# Mutations in a minibinder designed against an NlpC/P60 domain

The starting design is a 65-residue helical minibinder that meets its target through two helices and both chain ends. The target is an NlpC/P60 domain-containing protein from Candidatus Wolfebacteria.

Target sequence: MNRAEQTAKLIATAEKYVGFPYAYGAYRDAKLGEDPKGFDCSFFTHYVFNQAIEKSLPLSSLEQAAEAFTGQREVKQLSEAQTGDLLFFRGDRGHYNDNLFNGREILIGHVGIYIKETNEIIHAQSAKGVIREKLEDVQKRVPKAYQITFIGNYF

Starting binder: QYNQKYTKKELFELLPKNKKFIEKAFKDLGKEDSVTAEEFVDYAKKNSKDYQKLLNKFAELVGDV

Modelled complex:
């Protein structure tokens, strides 16, 4: 399956869960053979990658970013990002672990799936649940929290 | 985010209406200094009737957007 086919399947899978509620810690309730009843940000990306292309991402957003960092799969800037890349955002406070990024301070409080063609993100957002929305709209609404701090390619 | 540790004081500041619950959590878990977010999630699920509302509020207040 080539990148274009993988990303199409990823986005189609992510769209299946649009409208599901936000549920912090929902990965603790996972049942084999059933879709979760809700998602937090990194459980959403974890679950969608697993279901769509059988890719096992770490459960936390910090560790998802660290996997791409360690694997030399960082996308350096948004103009280079492609559909299916993950955008990591600072959040209101950010979480940091200098052991994960070789001393580089990368603050992460949120993650979502990028759609290049329309400049959109699909994510489990704390107030709205799983939603597909324009990246510029969410960045204007909450500029500090939606500063992009890392971009990763998982294909 | 799930491994992030929070002291009792930090949780009191984040969840001021839940101080008794937080004190009980530290006592029941045998923790004096801090709990991880994952430990707090598990404790809330076992010990709060409306745990999902509590957990979503916690996420919002720790800055997960």
């Amino acid at each position: 399956m080539n990148r274009a086919e993988q990303t199409a399947k990823l986005i189609a899978t992510a769209e299946k869960y649009v409208g599901f509620p936000y549920a912090y810690g929902a990965y603790r309730d996972a049942k084999l053979g059933e879709d979760p009843k809700g998602f937090d940000c990194s459980f959403f990306t974890h679950y969608v990658f697993n279901q769509a292309i059988e890719k096992s991402l770490p459960l936390s957003s910090l560790e998802q970013a660290a996997e791409a960092f360690t694997g030399q799969r960082e996308v350096k800037q948004l103009s280079e990002a492609q559909t299916g890349d993950l955008l990591f955002f600072r959040g209101d406070r950010g979480h940091y672990n200098d052991n994960l990024f070789n001393g580089r301070e990368i603050l992460i409080g949120h993650v979502g799936i990028y759609i290049k063609e329309t400049n959109e993100i699909i994510h489990a957002q704390s107030a709205k649940g799983v939603i597909r929305e324009k990246l510029e709209d969410v960045q204007k609404r909450v500029p500090k929290a939606y500063q992009i701090t890392f971009i990763g390619n998982y294909f | 985010q799930y491994n992030q540790k929070y002291t009792k004081k930090e949780l009191f500041e984040l969840l001021p209406k839940n101080k008794k619950f937080i004190e009980k959590a530290f006592k029941d878990l045998g923790k004096e200094d801090s709990v991880t977010a994952e430990e707090f999630v598990d404790y809330a699920k076992k010990n709060s009737k409306d745990y999902q509302k509590l957990l979503n509020k916690f996420a919002e207040l720790v800055g997960d957007v």

Binder helix 3 faces target Tyr27, Arg28 and Asp29, while helix 4 lies against target Tyr22 and Tyr24. The binder's N-terminus sits by target Ser60 and Ser61, and its C-terminus reaches His110 and Ser126.

All structures and effects described here are predictions from a structural model, plausible but untested by experiment. Each variant is compared with the parent, the best design up to that point.

## 1. Q1N and V65S

Binder Gln1 hydrogen-bonds to target Ser42 and Ser61, while Val65 rests against target His110, Ala145 and Tyr146. The predicted effect of changing both is positive, and this variant becomes the parent.

Asn1 bonds to target Ser61, His95 and the backbone of Leu62 and Ile108. Ser65 bonds to target Tyr22, His110 and the backbone of Cys41 and Gly109. Shorter polar side chains may seat the termini better, though either mutation could be responsible.

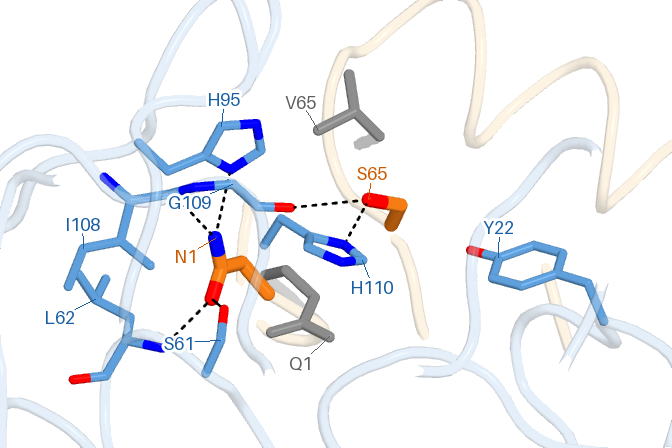
Q1N and V65S near target Tyr22, Ser61, His95 and His110, with the old binder overlaid on the new pose, old side chains gray, new ones orange and target residues blue. Dashes in these pictures mark polar contacts in a single prediction; the text goes by what most predictions agree on, which may be fewer bonds.

## 2. Q4M and V62S

Binder Gln4 lies against target His95, to which Val62 hydrogen-bonds through its backbone. Here the predicted effect is positive, and both mutations are carried forward.

Met4 and Ser62 keep those contacts, while binder Asp64 gains packing against target Tyr24 and Ser65 loses its packing against Tyr22. Methionine may cover the histidine ring better, but the contacts offer no clear explanation.

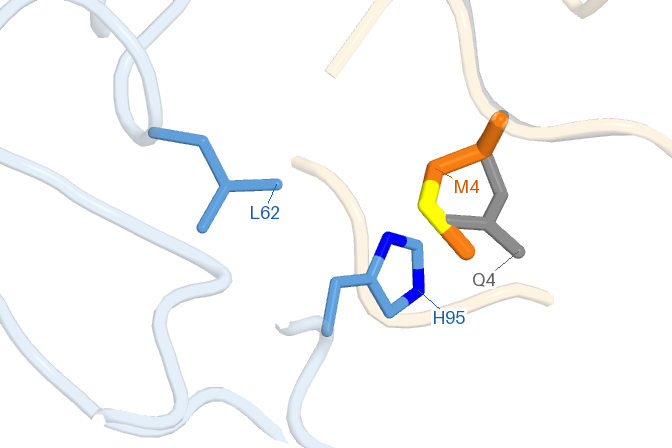
Q4M beside target Leu62 and His95.

## 3. E60K

Binder Glu60, in helix 4, only grazes target Asp92. Reversing its charge has a neutral predicted effect, so the parent stays.

Lys60 is just as peripheral, probably too far from the aspartate for a useful salt bridge.

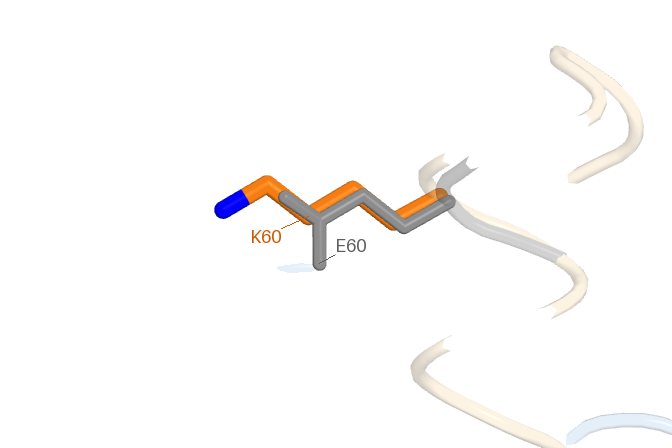
E60K, with no target residue close enough to draw.

## 4. L14Y and S62D

Binder Leu14, in helix 1, brushes target Arg93, and the backbone of Ser62 bonds to target His95. The pair has a strongly negative predicted effect and is dropped.

Tyr14 lies against target Arg93 and Asp62 bonds to target Tyr24, but binder Asn1 loses its hydrogen bond to His95 and its packing against Leu62. The new contacts may come at the cost of a well-seated N-terminus.

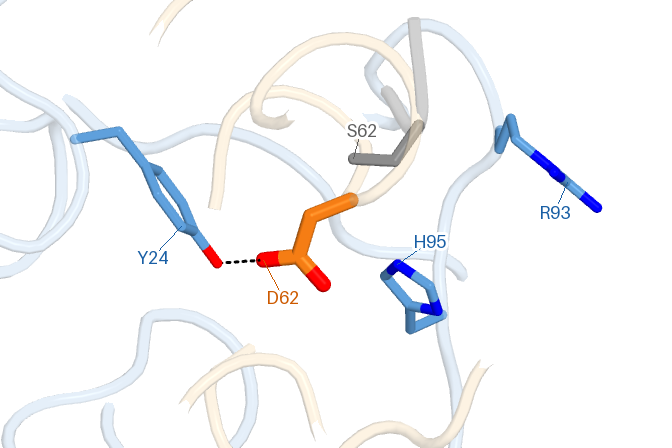
S62D with target Tyr24, Arg93 and His95.

## 5. N56Q

Binder Asn56 hydrogen-bonds to the backbone of target Tyr22 and Tyr24 and leans on Tyr22. Lengthening it by one methylene has a large negative predicted effect, and the parent is kept.

Gln56 bonds to the backbone of target Ser126 instead. Binder Gln52 also loses its hold on target Ala23 and Tyr24, and Leu55 leaves Tyr24. Asparagine seems to have just the reach needed to hold helix 4 against this loop.

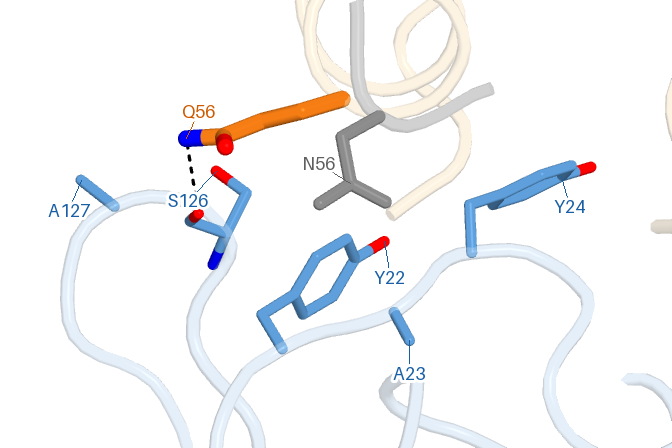
N56Q among target Tyr22, Ala23, Tyr24 and Ser126.

## 6. Y6Q and S65T

Binder Tyr6 makes only glancing contact with target His95, whereas Ser65 bonds to target Tyr22, Cys41, Gly109 and His110. The predicted effect is strongly negative, and neither mutation is retained.

Thr65 preserves the serine's bonds and adds packing against target Ser126, while Gln6 makes no lasting target contact. Binder Asn1 loses its bond to His95, and Asp64 its packing against Tyr24. Tyr6 may brace the N-terminal loop, or the added methyl may crowd the C-terminus.

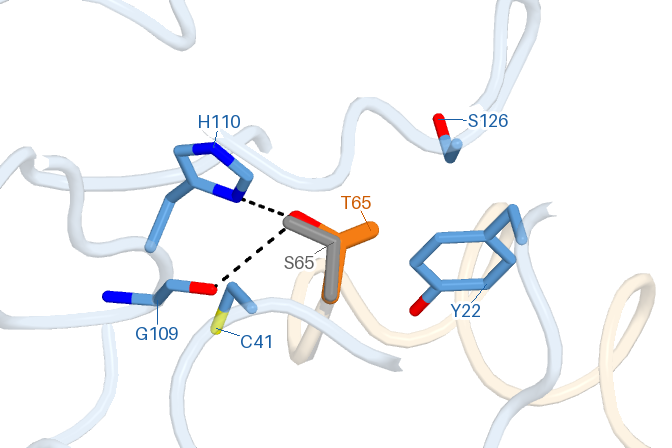
S65T with target Tyr22, Cys41, Gly109, His110 and Ser126.

## 7. L61A

Binder Leu61, in helix 4, bonds to target Arg93 through its backbone. Trimming it to alanine gives a positive predicted effect, making this the new parent.

Ala61 merely brushes Arg93, and no new contact accounts for the gain. A small, helix-favoring residue may let the end of the helix settle more easily.

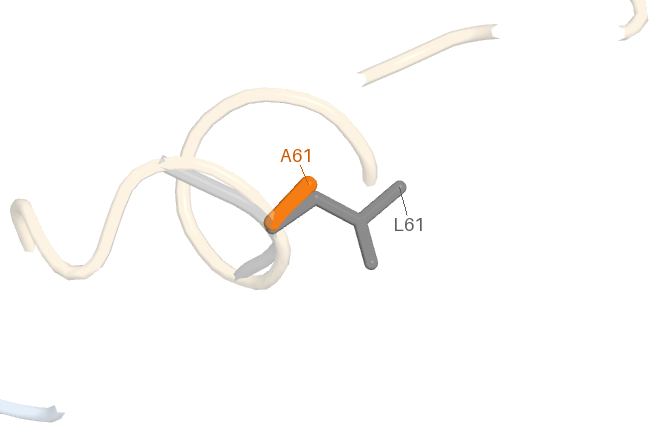
L61A, with no target residue near enough to show.

## 8. Y6L and D42S

Binder Tyr6 sits at the fringe of target His95, and Asp42 forms a salt bridge with target Arg28. Together the mutations have a large negative predicted effect, leaving the parent in place.

Ser42 offers Arg28 only an uncharged hydrogen bond, and Leu6 has no stable target contact. As in variant 6, which also replaces Tyr6, the bond from binder Asn1 to His95 disappears. Losing either the charge or the aromatic ring could be costly.

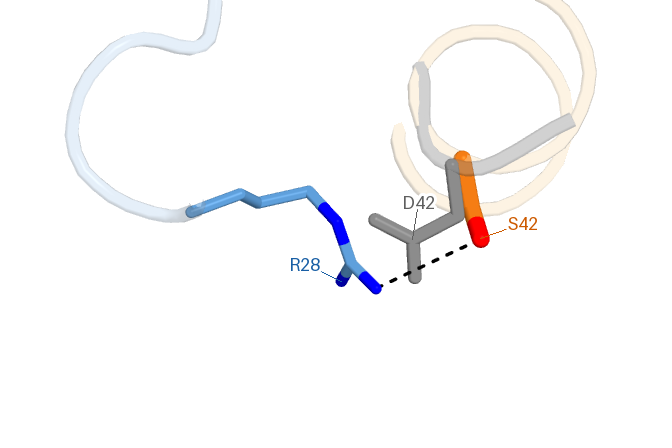
D42S opposite target Arg28.

## 9. V41I and D42E

Binder Val41 nestles against target Tyr24, Gly25 and Arg28, beside the salt bridge from Asp42 to Arg28. The predicted effect is negligible, and the parent stands.

Ile41 and Glu42 reproduce these contacts, although binder Glu38 stops packing against Arg28. This patch apparently tolerates slightly longer side chains of the same chemistry.

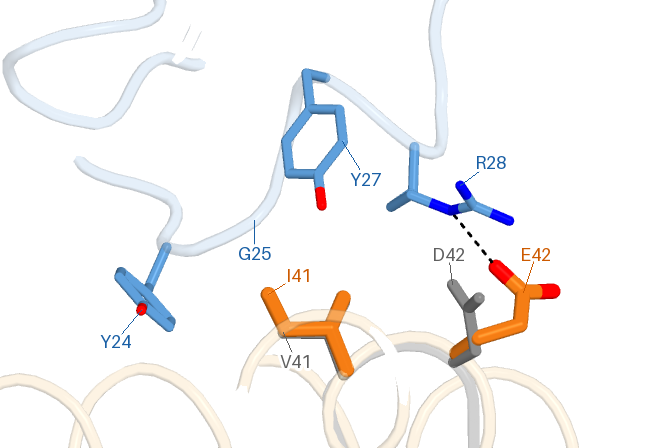
V41I and D42E with target Tyr24, Gly25, Tyr27 and Arg28.

## 10. V41N and A61E

Binder Val41 supplies nonpolar contact to target Tyr24, Gly25 and Arg28, while Ala61 hardly reaches target Arg93. For this pair the predicted effect is strongly negative, and it is discarded.

The model cannot place the binder reliably. A polar amide may suit the Tyr24 patch poorly where valine and isoleucine both fit, but Glu61 could also contribute.

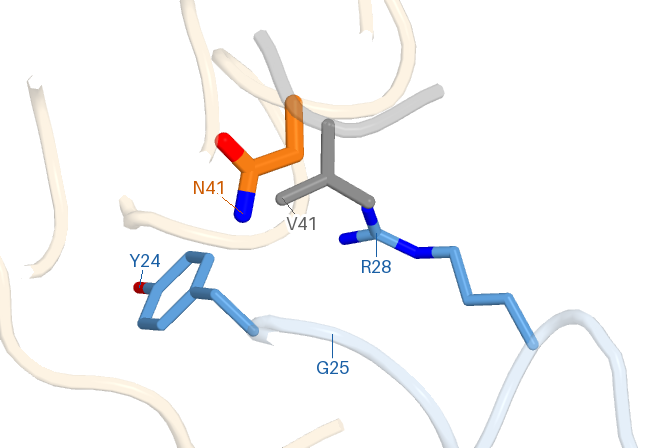
V41N with target Tyr24, Gly25 and Arg28.

## 11. E60K

This mutation returns, now in the parent carrying Ala61, where binder Glu60 still only skims target Asp92. The predicted effect is again neutral, and it is not adopted.

Lys60 remains at the margin, suggesting that charge matters little here.

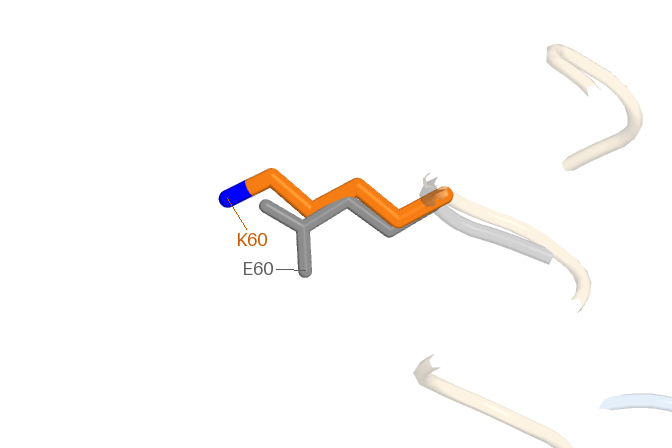
E60K, with no target residue within drawing range.

## 12. D42Q and L55D

Binder Asp42 pairs with target Arg28, and Leu55 rests on target Tyr24. A large negative effect is predicted, so the parent is unchanged.

No dependable binding pose emerges. Gln42 removes the charge facing the arginine, while Asp55 introduces one where leucine covered an aromatic ring. Either could unsettle the interface.

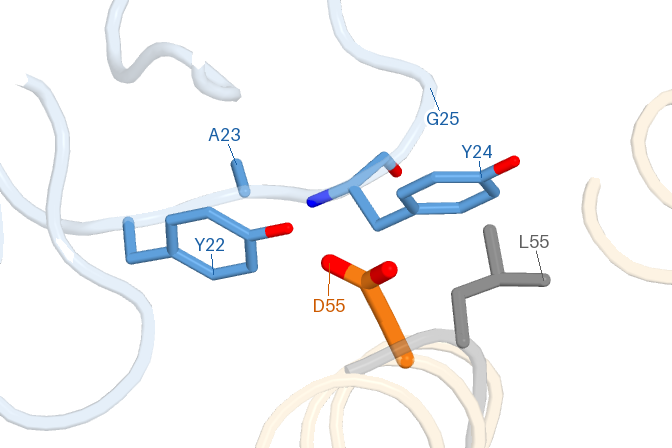
L55D near target Tyr22, Ala23, Tyr24 and Gly25, with the variant overlaid on the parent's pose.

## 13. N56F and S65N

Binder Asn56 bonds to the backbone of target Tyr22 and Tyr24, and Ser65 to target Tyr22, Cys41, Gly109 and His110. The predicted effect of replacing both is sharply negative, and the variant is set aside.

The binder's placement becomes uncertain. Phenylalanine cannot make the amide's hydrogen bonds, a loss likely to matter given variant 5, and Asn65 may be too bulky for the serine's site.

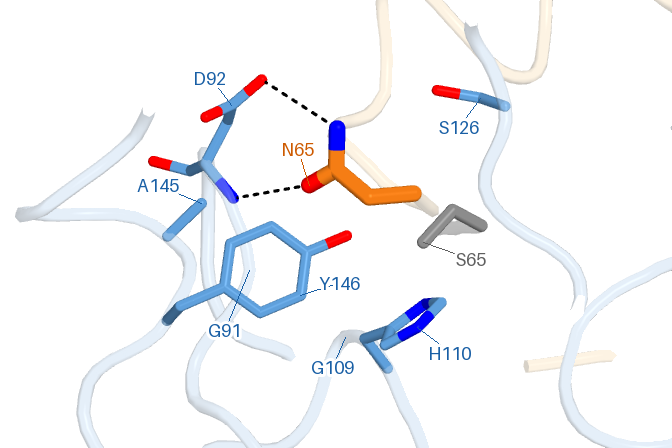
S65N near target Gly109, His110, Ser126 and Tyr146.

## 14. M4S and G63Q

Binder Met4 lies against target His95, and Gly63 passes lightly by target Gly91, Asp92, Arg93 and Gly109. This combination has a strongly negative predicted effect and is not kept.

Ser4 bonds to His95, and Gln63 presses against target Gly91, Asp92 and Ala145. However, binder Asn1 and Ser62 both lose their bonds to His95. The tail may need glycine's flexibility, or the histidine may favor a longer neighbor at position 4.

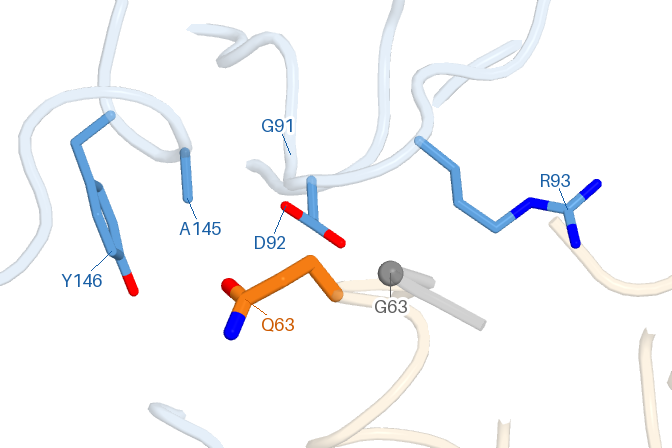
G63Q with target Gly91, Asp92, Arg93 and Ala145.

## 15. E38Q and D42N

Binder Glu38 and Asp42 both form salt bridges with target Arg28, and Glu38 also bonds to target Tyr27. Converting the acids to amides has a negative predicted effect, and the parent remains.

Gln38 still bonds to Tyr27 and Asn42 to Arg28, but the salt bridges are gone, and binder Val41 loses contact with target Gly25 and Arg28. Because the shapes change little, the lost charge is the likely cause.

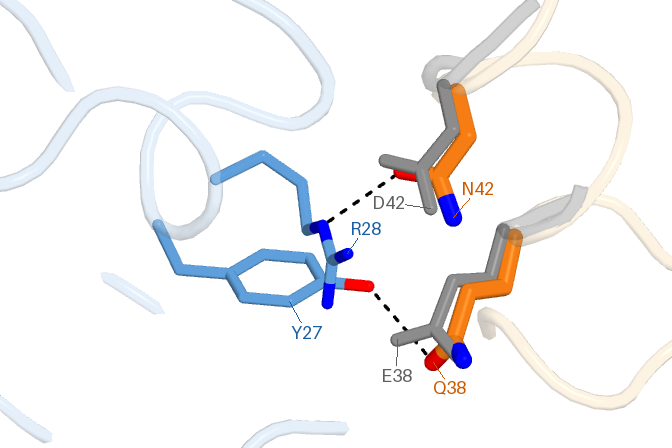
E38Q and D42N facing target Tyr27 and Arg28.

## 16. K45A and A59M

Binder Lys45 forms a salt bridge with target Asp29 and bonds to the backbone of Arg28, while Ala59 sits against target Tyr24. The predicted effect is negative and large, so neither mutation is adopted.

The model finds no convincing arrangement for the complex. Ala45 gives up a charge pair, and Met59 may be too large for the space beside Tyr24; their contributions cannot be separated.

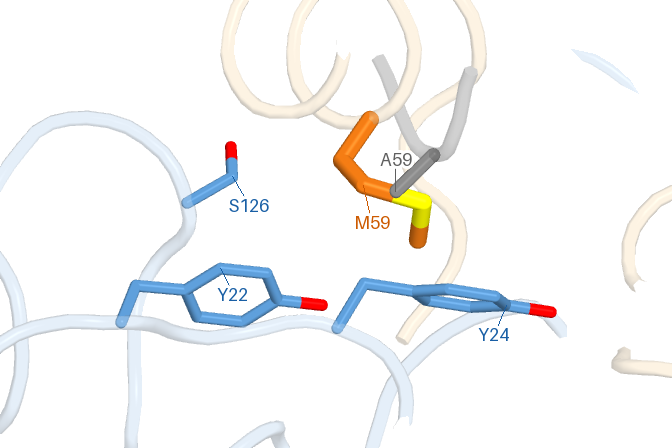
A59M with target Tyr22, Tyr24 and Ser126.

## The best design and what the target favors

Variant 7 is the best design, carrying Q1N, Q4M, L61A, V62S and V65S. Its predicted improvement over the start is large, and its interface is modelled with confidence.

Best binder: NYNMKYTKKELFELLPKNKKFIEKAFKDLGKEDSVTAEEFVDYAKKNSKDYQKLLNKFAEASGDS

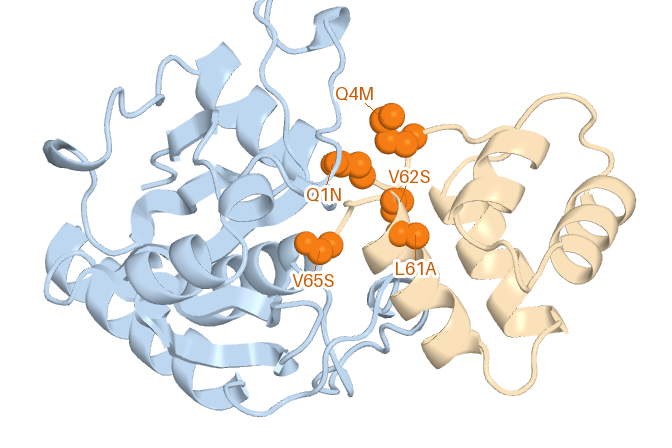
The whole final complex, with the target pale blue, the binder pale orange and side chains that differ from the start as orange spheres.

The predictions favor nonpolar cover for target Tyr24 from binder Val41 (or isoleucine), Leu55, Phe58 and a small Ala59. Beside these, binder Asn56 and Gln52 bond to the target backbone, and even glutamine at position 56 is strongly disfavored. Helix 3 does best with complementary charges: acids at positions 38 and 42 for target Arg28, and Lys45 for target Asp29.

At the termini, the predictions favor short polar residues, with binder Asn1 reaching target Ser61 and His95, and Ser65 reaching Gly109 and His110. Binder Tyr2 packs against target Tyr24 and Tyr27 and bonds to Asp40. Met4, Tyr6, Ser62 and Gly63 are best retained, though the evidence comes only from paired mutations. Alanine is preferred to leucine at position 61, and position 60 accepts either charge.

The changes to avoid, by these predictions, are neutralizing helix 3, replacing the nonpolar cover of target Tyr24 with polar groups, and adding peripheral contacts at the expense of the binder's hold on target His95.